Designing a minibinder against a RelE/ParE family toxin

The target is a type II toxin-antitoxin system RelE/ParE family toxin from Chloroflexota.

Target sequence: MKWNLPPSQQRIGANISMTSKFVFTTQFERGIKQLKKHYRNIASDIELALESLESNPELGAIIPDDYQVRKLRVASRDMKRGKSGGFRLLYKLEITNEDIVLIYLLFVYAKSDQEDISIHQLKDFIDDLESDSDEA

Starting binder sequence: MKKERKKEEKIAKENKDKPLFYLFYKIRFKAEEKGEKVKVEFSGKAKKNFEKEKKKFKKKIKKKLK

A model of the two together, with the target as the first chain:
Amino acid sequence: MKWNLPPSQQRIGANISMTSKFVFTTQFERGIKQLKKHYRNIASDIELALESLESNPELGAIIPDDYQVRKLRVASRDMKRGKSGGFRLLYKLEITNEDIVLIYLLFVYAKSDQEDISIHQLKDFIDDLESDSDEA
Amino acid sequence: MKKERKKEEKIAKENKDKPLFYLFYKIRFKAEEKGEKVKVEFSGKAKKNFEKEKKKFKKKIKKKLK
């Protein structure tokens, strides 16, 4: 027995606009300010990456740890040949009350400066995010 | 009203040495072109730093309006 599948699919897929909000965190500010010292176009490079995340928040690969942090490769306009890898943008998704996606920008770094993020660093980013709201 | 916003956007673009400020205004400008609300928040110390820069920016605009 088959029937047309659910009425909710008829209009919602066409008319639903997920609202994405970016949250600029303390560690993201620190990372981008450090990169600005060497990469004058870092802000515009990040801007393009954020446009991609707005269209597809799940674009970055999940780091295989319990923190649900994602890593997105960001192309660098300023990196010369012989420097490679661009930047890495770390972020975390939180879906709040229906139709809102919070994109927490946790950190950004140059691949040439750092191979991978350790589990300790991930925990620190998450802890800093939580303590920023609770700090007295 | 729109003249004031265009001035703010020009000044923000000229301050590329402040990357979070630049990103905030670029996202705000694009959202307003589409008739959408601004979609950027700040947390922790980043929020405090942004508010300080916003105050400096507003003073700069007031001087230029004279």

Every structure and outcome here is a computational prediction, and none comes from a binding experiment.

1. What happens when two binder lysines become arginine and asparagine? With p.Lys26Arg and p.Lys37Asn, the design ranks higher and becomes the template, the best design so far, on which the next step builds. Arg26 keeps the lysine's salt bridge to target Glu47. Lys37 had no steady contact, whereas Asn37 hydrogen-bonds to target Thr19 and pairs backbones with Ser20. Binder residue 39 also pairs with Ser20, though it loses a salt bridge to Glu54. Longer strand pairing may explain the gain, but neither mutation is tested alone.

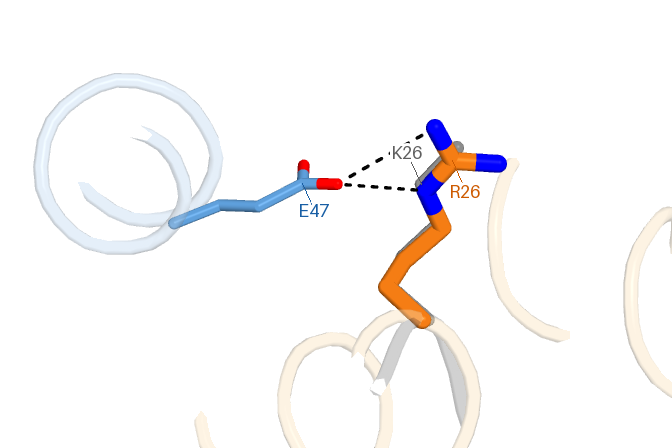
The p.Lys26Arg site beside target Glu47, with the old side chain gray, the new one orange and target residues blue, as in all the close-ups. The close-ups each come from a single predicted structure, whose polar contacts are dashed; some don't hold up in repeat predictions, and the text doesn't count them.

2. How do leucine at 22 and phenylalanine at 37 compare with the template's residues? The pair p.Tyr22Leu and p.Asn37Phe is predicted to weaken binding. Leu22 still touches target Ala43, but lacks the tyrosine's contact with Ser44 and its hydrogen bond to Glu47. Phe37 makes no lasting contact, and the new pairing with target Ser20 disappears. Either loss could be responsible.

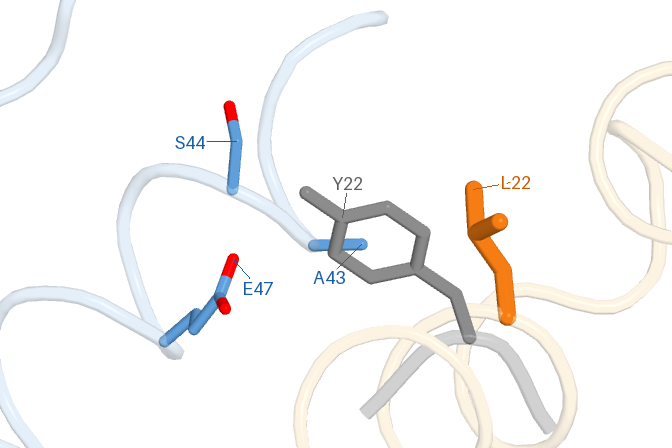
A close-up of p.Tyr22Leu with target Ala43, Ser44 and Glu47.

3. What if two hydrophobic side chains get smaller? Combining p.Leu23Ala with p.Val40Ser gives a large predicted loss, and the binder cannot be placed reliably. In the template, helical Leu23 rests against target Phe24, Ile46 and Glu47, while Val40 meets the same Phe24 from the binder's strand. Together the mutations probably strip hydrophobic cover from that ring.

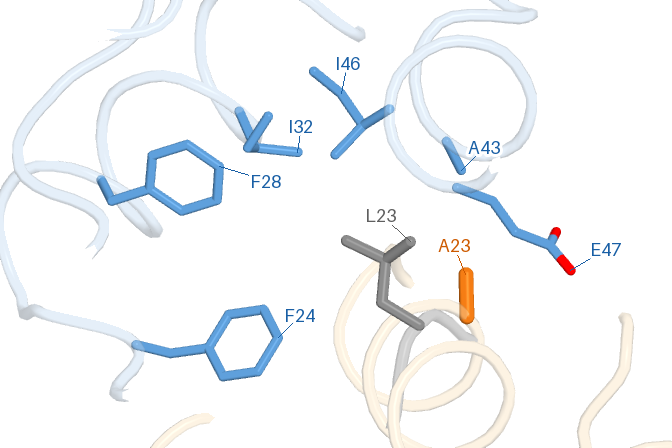
The p.Leu23Ala site among target residues including Phe24, Ile46 and Glu47.

4. Does the side chain at binder position 45 matter? The mutation p.Lys45Leu leaves the ranking essentially unchanged, and the template stays. Lys45 hydrogen-bonds to target Thr26 through its backbone. Leucine preserves that bond, as most side chains could, and adds some packing on Thr26 without evident benefit.

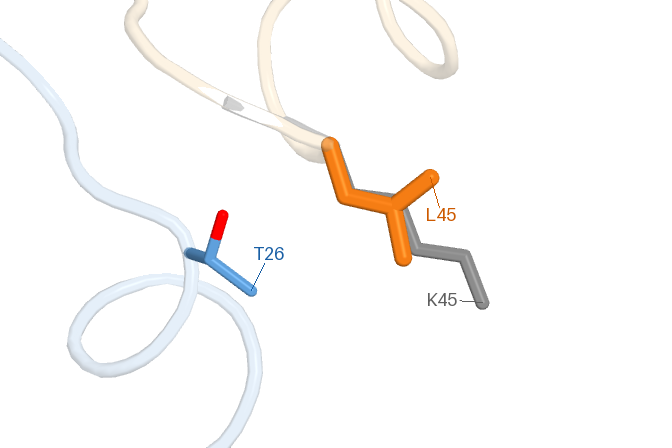
A view of p.Lys45Leu next to target Thr26.

5. What does leucine do in place of the proline in the binder's second helix? The mutation p.Pro19Leu is expected to hurt. Pro19 lies against target Ile32 and Lys36, and leucine reaches Lys33 as well, but neighboring binder Leu20 loses touch with target Phe28. Proline's rigid ring may help set the start of this helix, which extra contact would not replace.

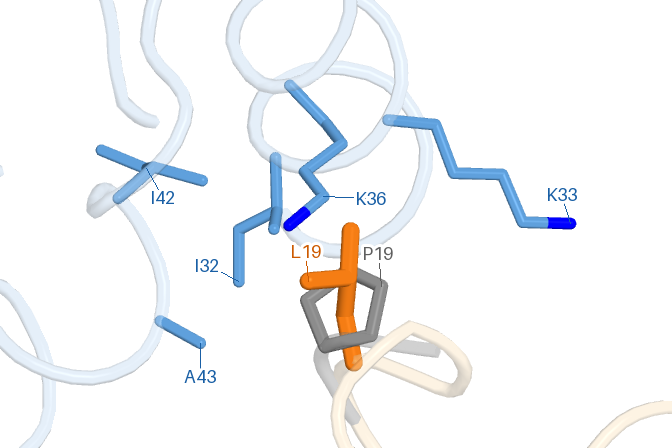
The p.Pro19Leu site with target Ile32, Lys33 and Lys36.

6. How does an aromatic ring compare with an acid on the binder's strand? With p.Glu41Phe, the design ranks lower. Phenylalanine retains the backbone hydrogen bonds to target Phe22 and Phe24 and still leans on Lys21, but it cannot form the glutamate's salt bridge with that lysine. The charge pair therefore seems to add something beyond strand pairing.

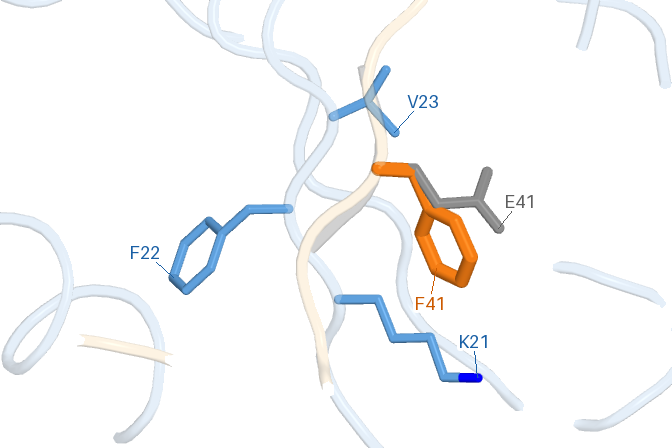
A close-up of p.Glu41Phe with target Lys21, Phe22 and Val23.

7. What comes of restoring lysine at 37 and placing proline beside it? Together, p.Asn37Lys and p.Val38Pro bring a predicted loss. Lys37 gives up the asparagine's hold on target Thr19 and Ser20. Val38 sat against target Phe22 and Glu54, whereas Pro38 only grazes Lys21, and binder Lys39 no longer pairs with Ser20. Proline generally suits strands poorly, so both changes may loosen this end of the sheet.

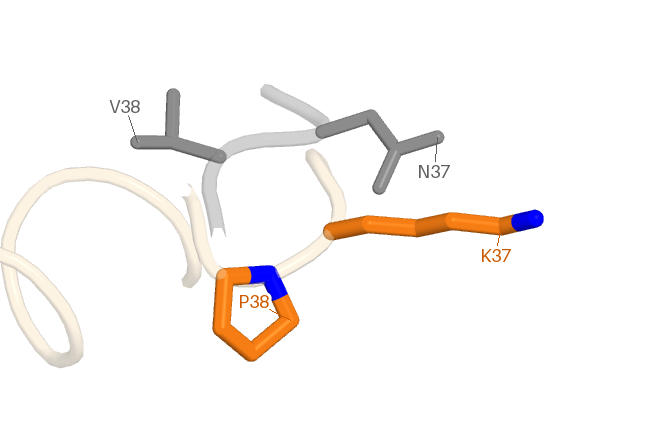
The p.Val38Pro and p.Asn37Lys sites, with the old binder laid onto the new pose and no target residue near enough to draw.

8. What is the effect of replacing two aromatic residues on the binder's helix? The mutations p.Tyr22Ser and p.Phe24Val are predicted to weaken binding sharply, leaving no trustworthy bound arrangement. Serine is probably too short to match Tyr22's contacts with target Ala43, Ser44 and Glu47. The binder's Phe24 only brushes the target's Phe24, so any cost there might lie in the binder's own fold.

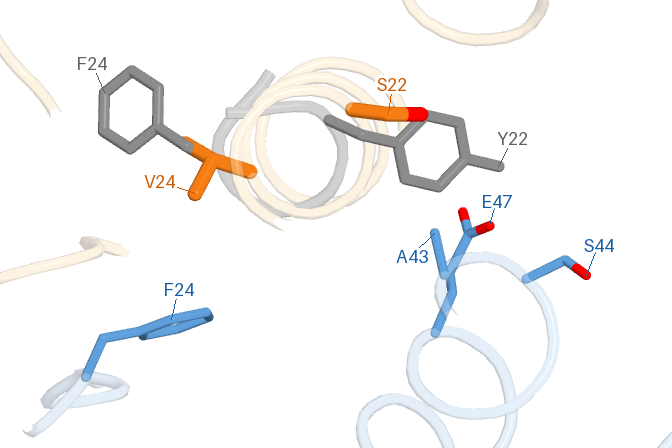
A view of p.Tyr22Ser and p.Phe24Val with target Phe24, Ala43, Ser44 and Glu47.

9. What does serine at binder position 40 do by itself? Alone, p.Val40Ser ranks far lower. Serine still touches target Phe24 and even reaches Phe22, while binder Asn37 loses its backbone bond to Ser20. The contacts hardly explain so large a drop, but a small polar group is probably a poor partner for these rings, and valine also favors a strand. This mutation could account for much of the loss in step 3.

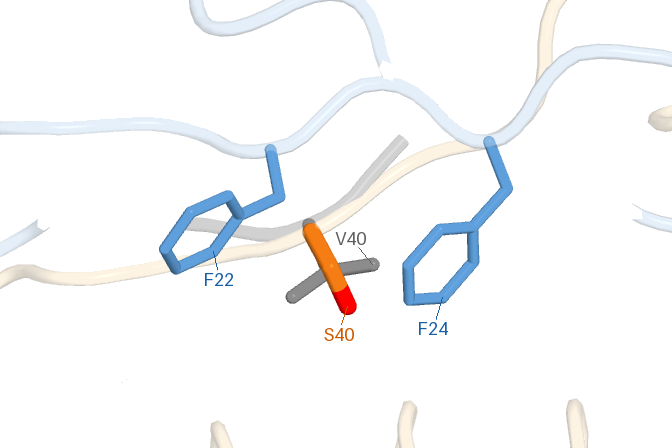
The p.Val40Ser site beside target Phe22 and Phe24.

10. How does the binder respond to a longer acid at 17 and a tyrosine at 20? The pair p.Asp17Glu and p.Leu20Tyr is expected to hurt badly, and the predicted placement becomes unreliable. Asp17, in a loop, only skims target Lys36. Leu20 nestles among target Phe24, Phe28, Glu29 and Ile32, where a larger ring with a polar tip may not fit. That makes tyrosine the likelier cause, though it is not isolated.

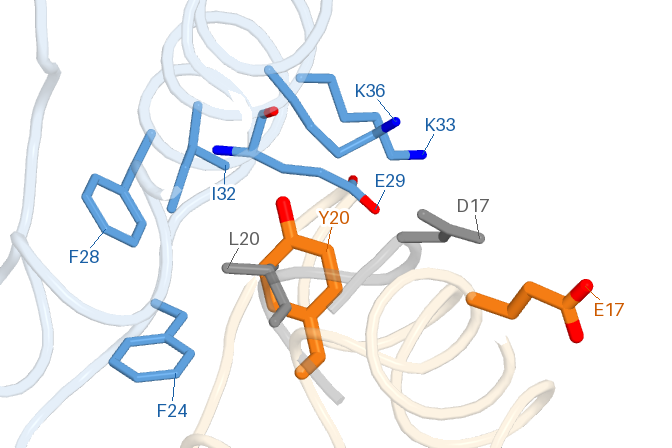
The p.Leu20Tyr and p.Asp17Glu variant laid onto the earlier design's pose, with target residues including Phe24, Phe28, Ile32 and Lys36.

11. What about isoleucine at 22 with glutamate at 40? A large predicted loss follows p.Tyr22Ile and p.Val40Glu, with no dependable model of the complex. Isoleucine cannot supply the tyrosine's hydrogen bond to target Glu47. Glutamate would put a charge where valine meets target Phe24, plausibly a harsher version of the mismatch seen with serine.

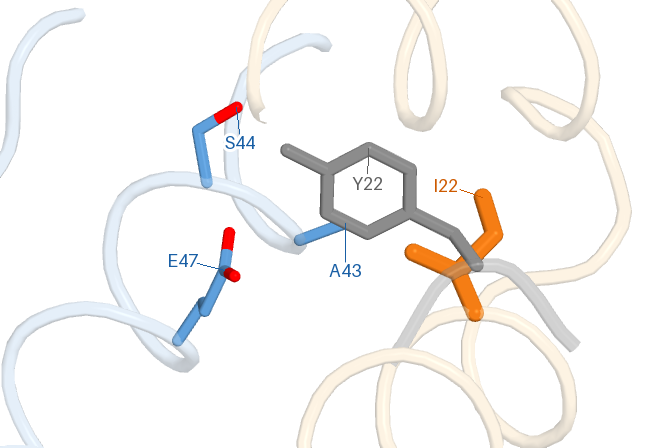
A close-up of p.Tyr22Ile with target Ala43, Ser44 and Glu47.

12. What do larger hydrophobic residues do at 40 and 46? With p.Val40Met and p.Ala46Phe, the design ranks much lower and its position on the target is uncertain. In the template, Val40 touches target Phe24, and Ala46, in the third helix, sits against Glu29. Either replacement could crowd the interface, so methionine cannot be judged separately.

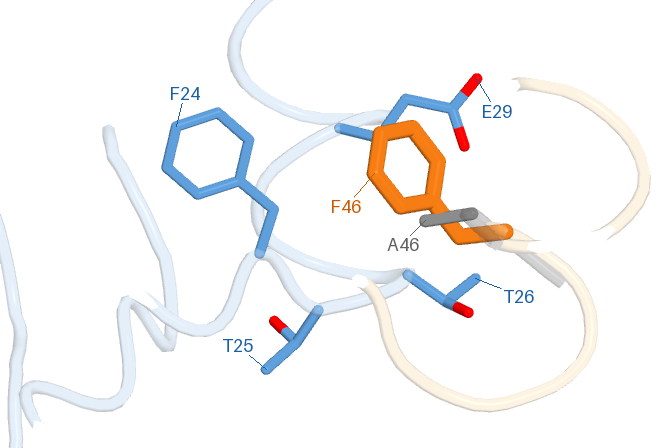
The p.Ala46Phe site with target Phe24, Thr25, Thr26 and Glu29.

13. How does phenylalanine compare with leucine at binder position 20? The mutation p.Leu20Phe is predicted to weaken binding. The ring touches the same target residues as leucine did, Phe24, Phe28, Glu29 and Ile32, but binder Ala46 loses contact with Glu29. Extra bulk may nudge the neighboring helix away, which would also fit the tyrosine result in step 10.

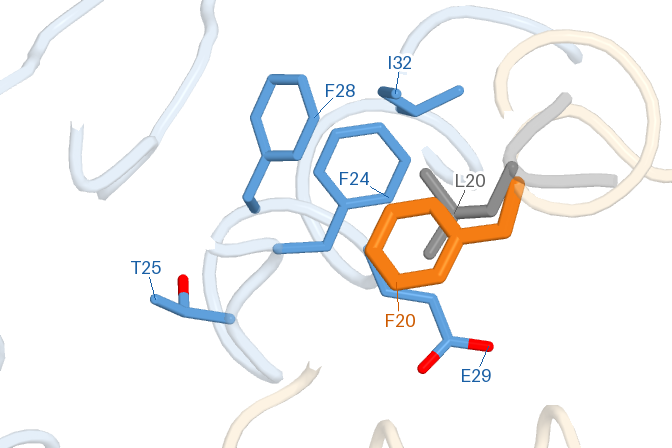
A view of p.Leu20Phe among target Phe24, Phe28, Glu29 and Ile32.

14. What follows from a charge reversal at 39 and a hydrophobic residue at 43? Together, p.Lys39Glu and p.Ser43Ile give a predicted gain, and both enter the template. Glu39 keeps the backbone pairing with target Ser20 and Phe22 and now lies against Thr19 and Lys21, whose positive charge may suit it. Ile43, just past the strand, trades serine's hydrogen bond to target Asp132 for packing on Val23 and Thr25, while still touching Asp132 and pairing with Phe24. Either mutation, or both, could supply the benefit.

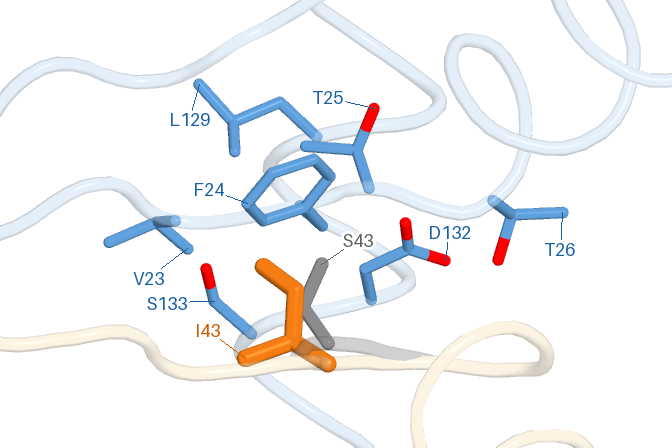
The p.Ser43Ile site with target residues including Val23, Thr25 and Asp132.

15. What happens when the loop glycine at 44 gains a side chain? The mutation p.Gly44Arg ranks far lower, with no convincing docked position. Gly44 makes only glancing contact with target Thr26, Asp132 and Glu135. Those acids might seem to invite arginine, but the loop may lack room or need a backbone shape that glycine adopts most easily.

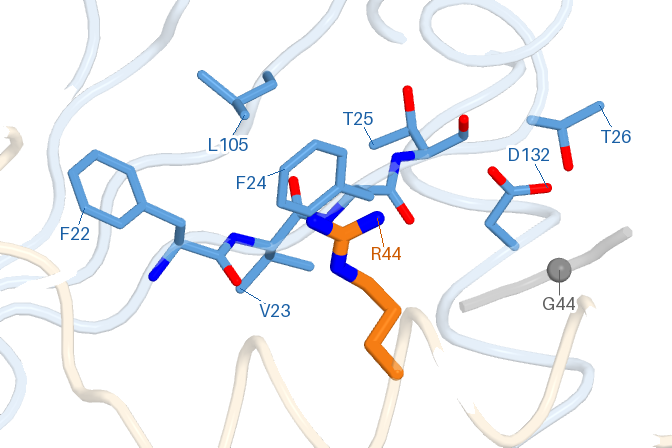
The p.Gly44Arg variant laid onto the earlier design's pose, with target residues including Thr25, Thr26 and Asp132.

16. How does leucine at 19 behave with a lysine next to it? The combination of p.Pro19Leu and p.Leu20Lys is expected to hurt. Leu19 adds contacts with target Ile42 and Ala43. Lys20 forms a salt bridge with target Glu29, but gives up leucine's packing on Phe24. Since p.Pro19Leu already ranks lower alone, the lysine's own effect is unclear, but its salt bridge does not rescue the pair.

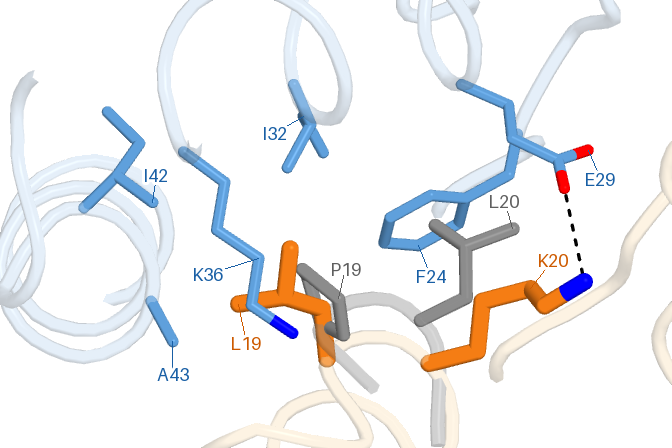
A close-up of p.Pro19Leu and p.Leu20Lys with target residues including Phe24, Glu29, Ile32 and Lys36.

17. What if the acid at 36 is removed and the one at 39 shortened? With p.Glu36Leu and p.Glu39Asp, predicted binding stays about level, so neither is kept. Leu36 removes a like-charge encounter with target Glu54 but scarcely touches it. Asp39 keeps the backbone pairing while losing contact with target Thr19 and Lys21. The effects may both be small, or they may cancel.

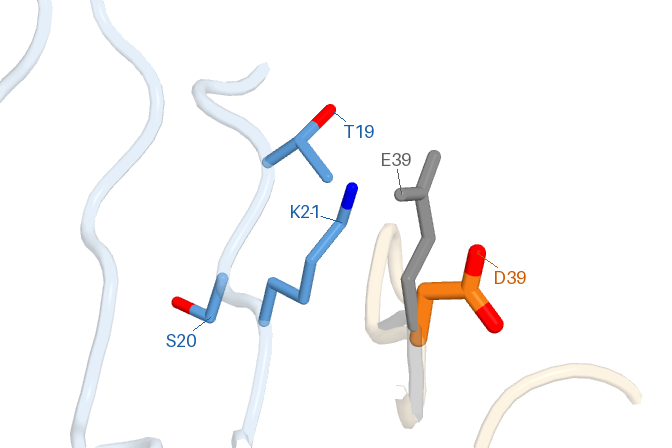
The p.Glu39Asp site beside target Thr19, Ser20 and Lys21.

18. What does a neutral residue do in place of the binder's Lys30? The mutation p.Lys30Asn is predicted to strengthen binding and joins the template. Salt bridges to target Glu47 and Glu51 give way to a hydrogen bond with Glu47. Elsewhere, binder Ile27 and Ala46 gain contact with target Phe24 as Leu20 loses it, and binder Lys34 forms a salt bridge with Glu54. The shorter side chain may let the helix settle differently, outweighing the lost charge pairs.

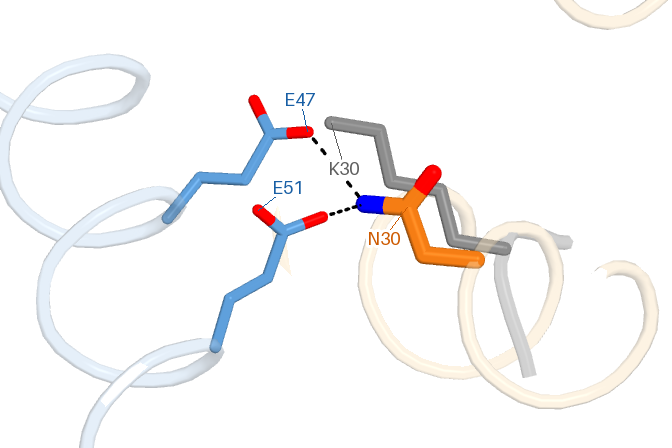
A view of p.Lys30Asn with target Glu47 and Glu51.

19. How do a ring at 23 and an acid at 45 affect the design? The pair p.Leu23Phe and p.Lys45Glu ranks lower. Phe23 keeps leucine's contacts and adds target Ile32 and Ala43, yet binder Ala46 comes away from target Phe24 and Thr25. Glu45 meets target Thr26 just as lysine did. The ring may wedge the surfaces apart, though the charge reversal could also contribute.

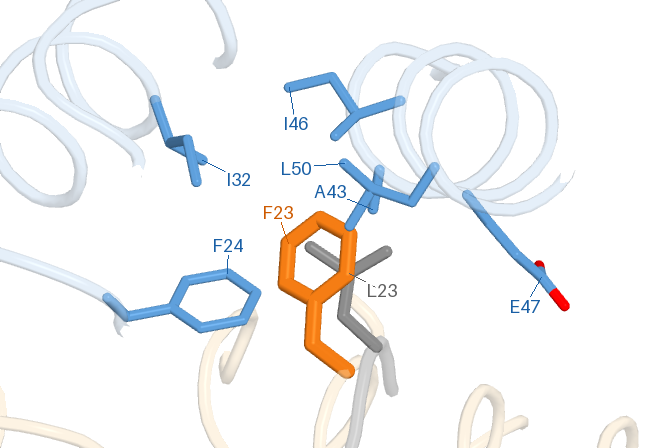
The p.Leu23Phe site among target residues including Phe24, Ile32, Ala43 and Ile46.

The best design overall is the template from step 18, carrying p.Lys26Arg, p.Lys30Asn, p.Lys37Asn, p.Lys39Glu and p.Ser43Ile. It ranks far higher than the starting binder, and its interface is predicted with confidence.

Final binder sequence: MKKERKKEEKIAKENKDKPLFYLFYRIRFNAEEKGENVEVEFIGKAKKNFEKEKKKFKKKIKKKLK

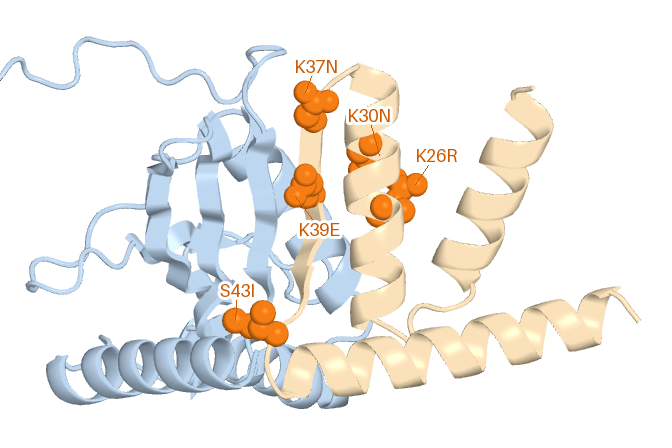
The whole final complex, with the target pale blue, the binder pale orange and the side chains that differ from the start as orange spheres.

The predictions favor a binder that pairs its strand, residues 37 to 43, with the target's backbone at Ser20, Phe22 and Phe24. Along it they favor asparagine at 37, valine at 38 and 40, and glutamate at 41 facing target Lys21. Glu39 and Ile43 are favored as a pair, with the isoleucine covering target Val23 and Thr25.

Around target Phe24, the preference is for hydrophobic side chains of moderate size, with binder Leu23, Ile27, Val40, Phe42 and Ala46 gathered on the ring. Nearby, the favored design retains Pro19 against target Ile32 and Lys36, Leu20 against Glu29, and Gly44 in the loop. Target Glu47 takes polar partners in binder Tyr22, Arg26 and Asn30, while position 45 appears to contribute mainly through its backbone.

The clearest things to avoid, according to the predictions, are a polar residue at 40, arginine at 44, an aromatic ring at 20 or 41, and leucine at 19. Proline at 38, added bulk at 23 or 46 and the loss of Tyr22 also look unfavorable, though each appears only alongside another mutation. On this target, a close fit seems to count for more than extra contacts or salt bridges.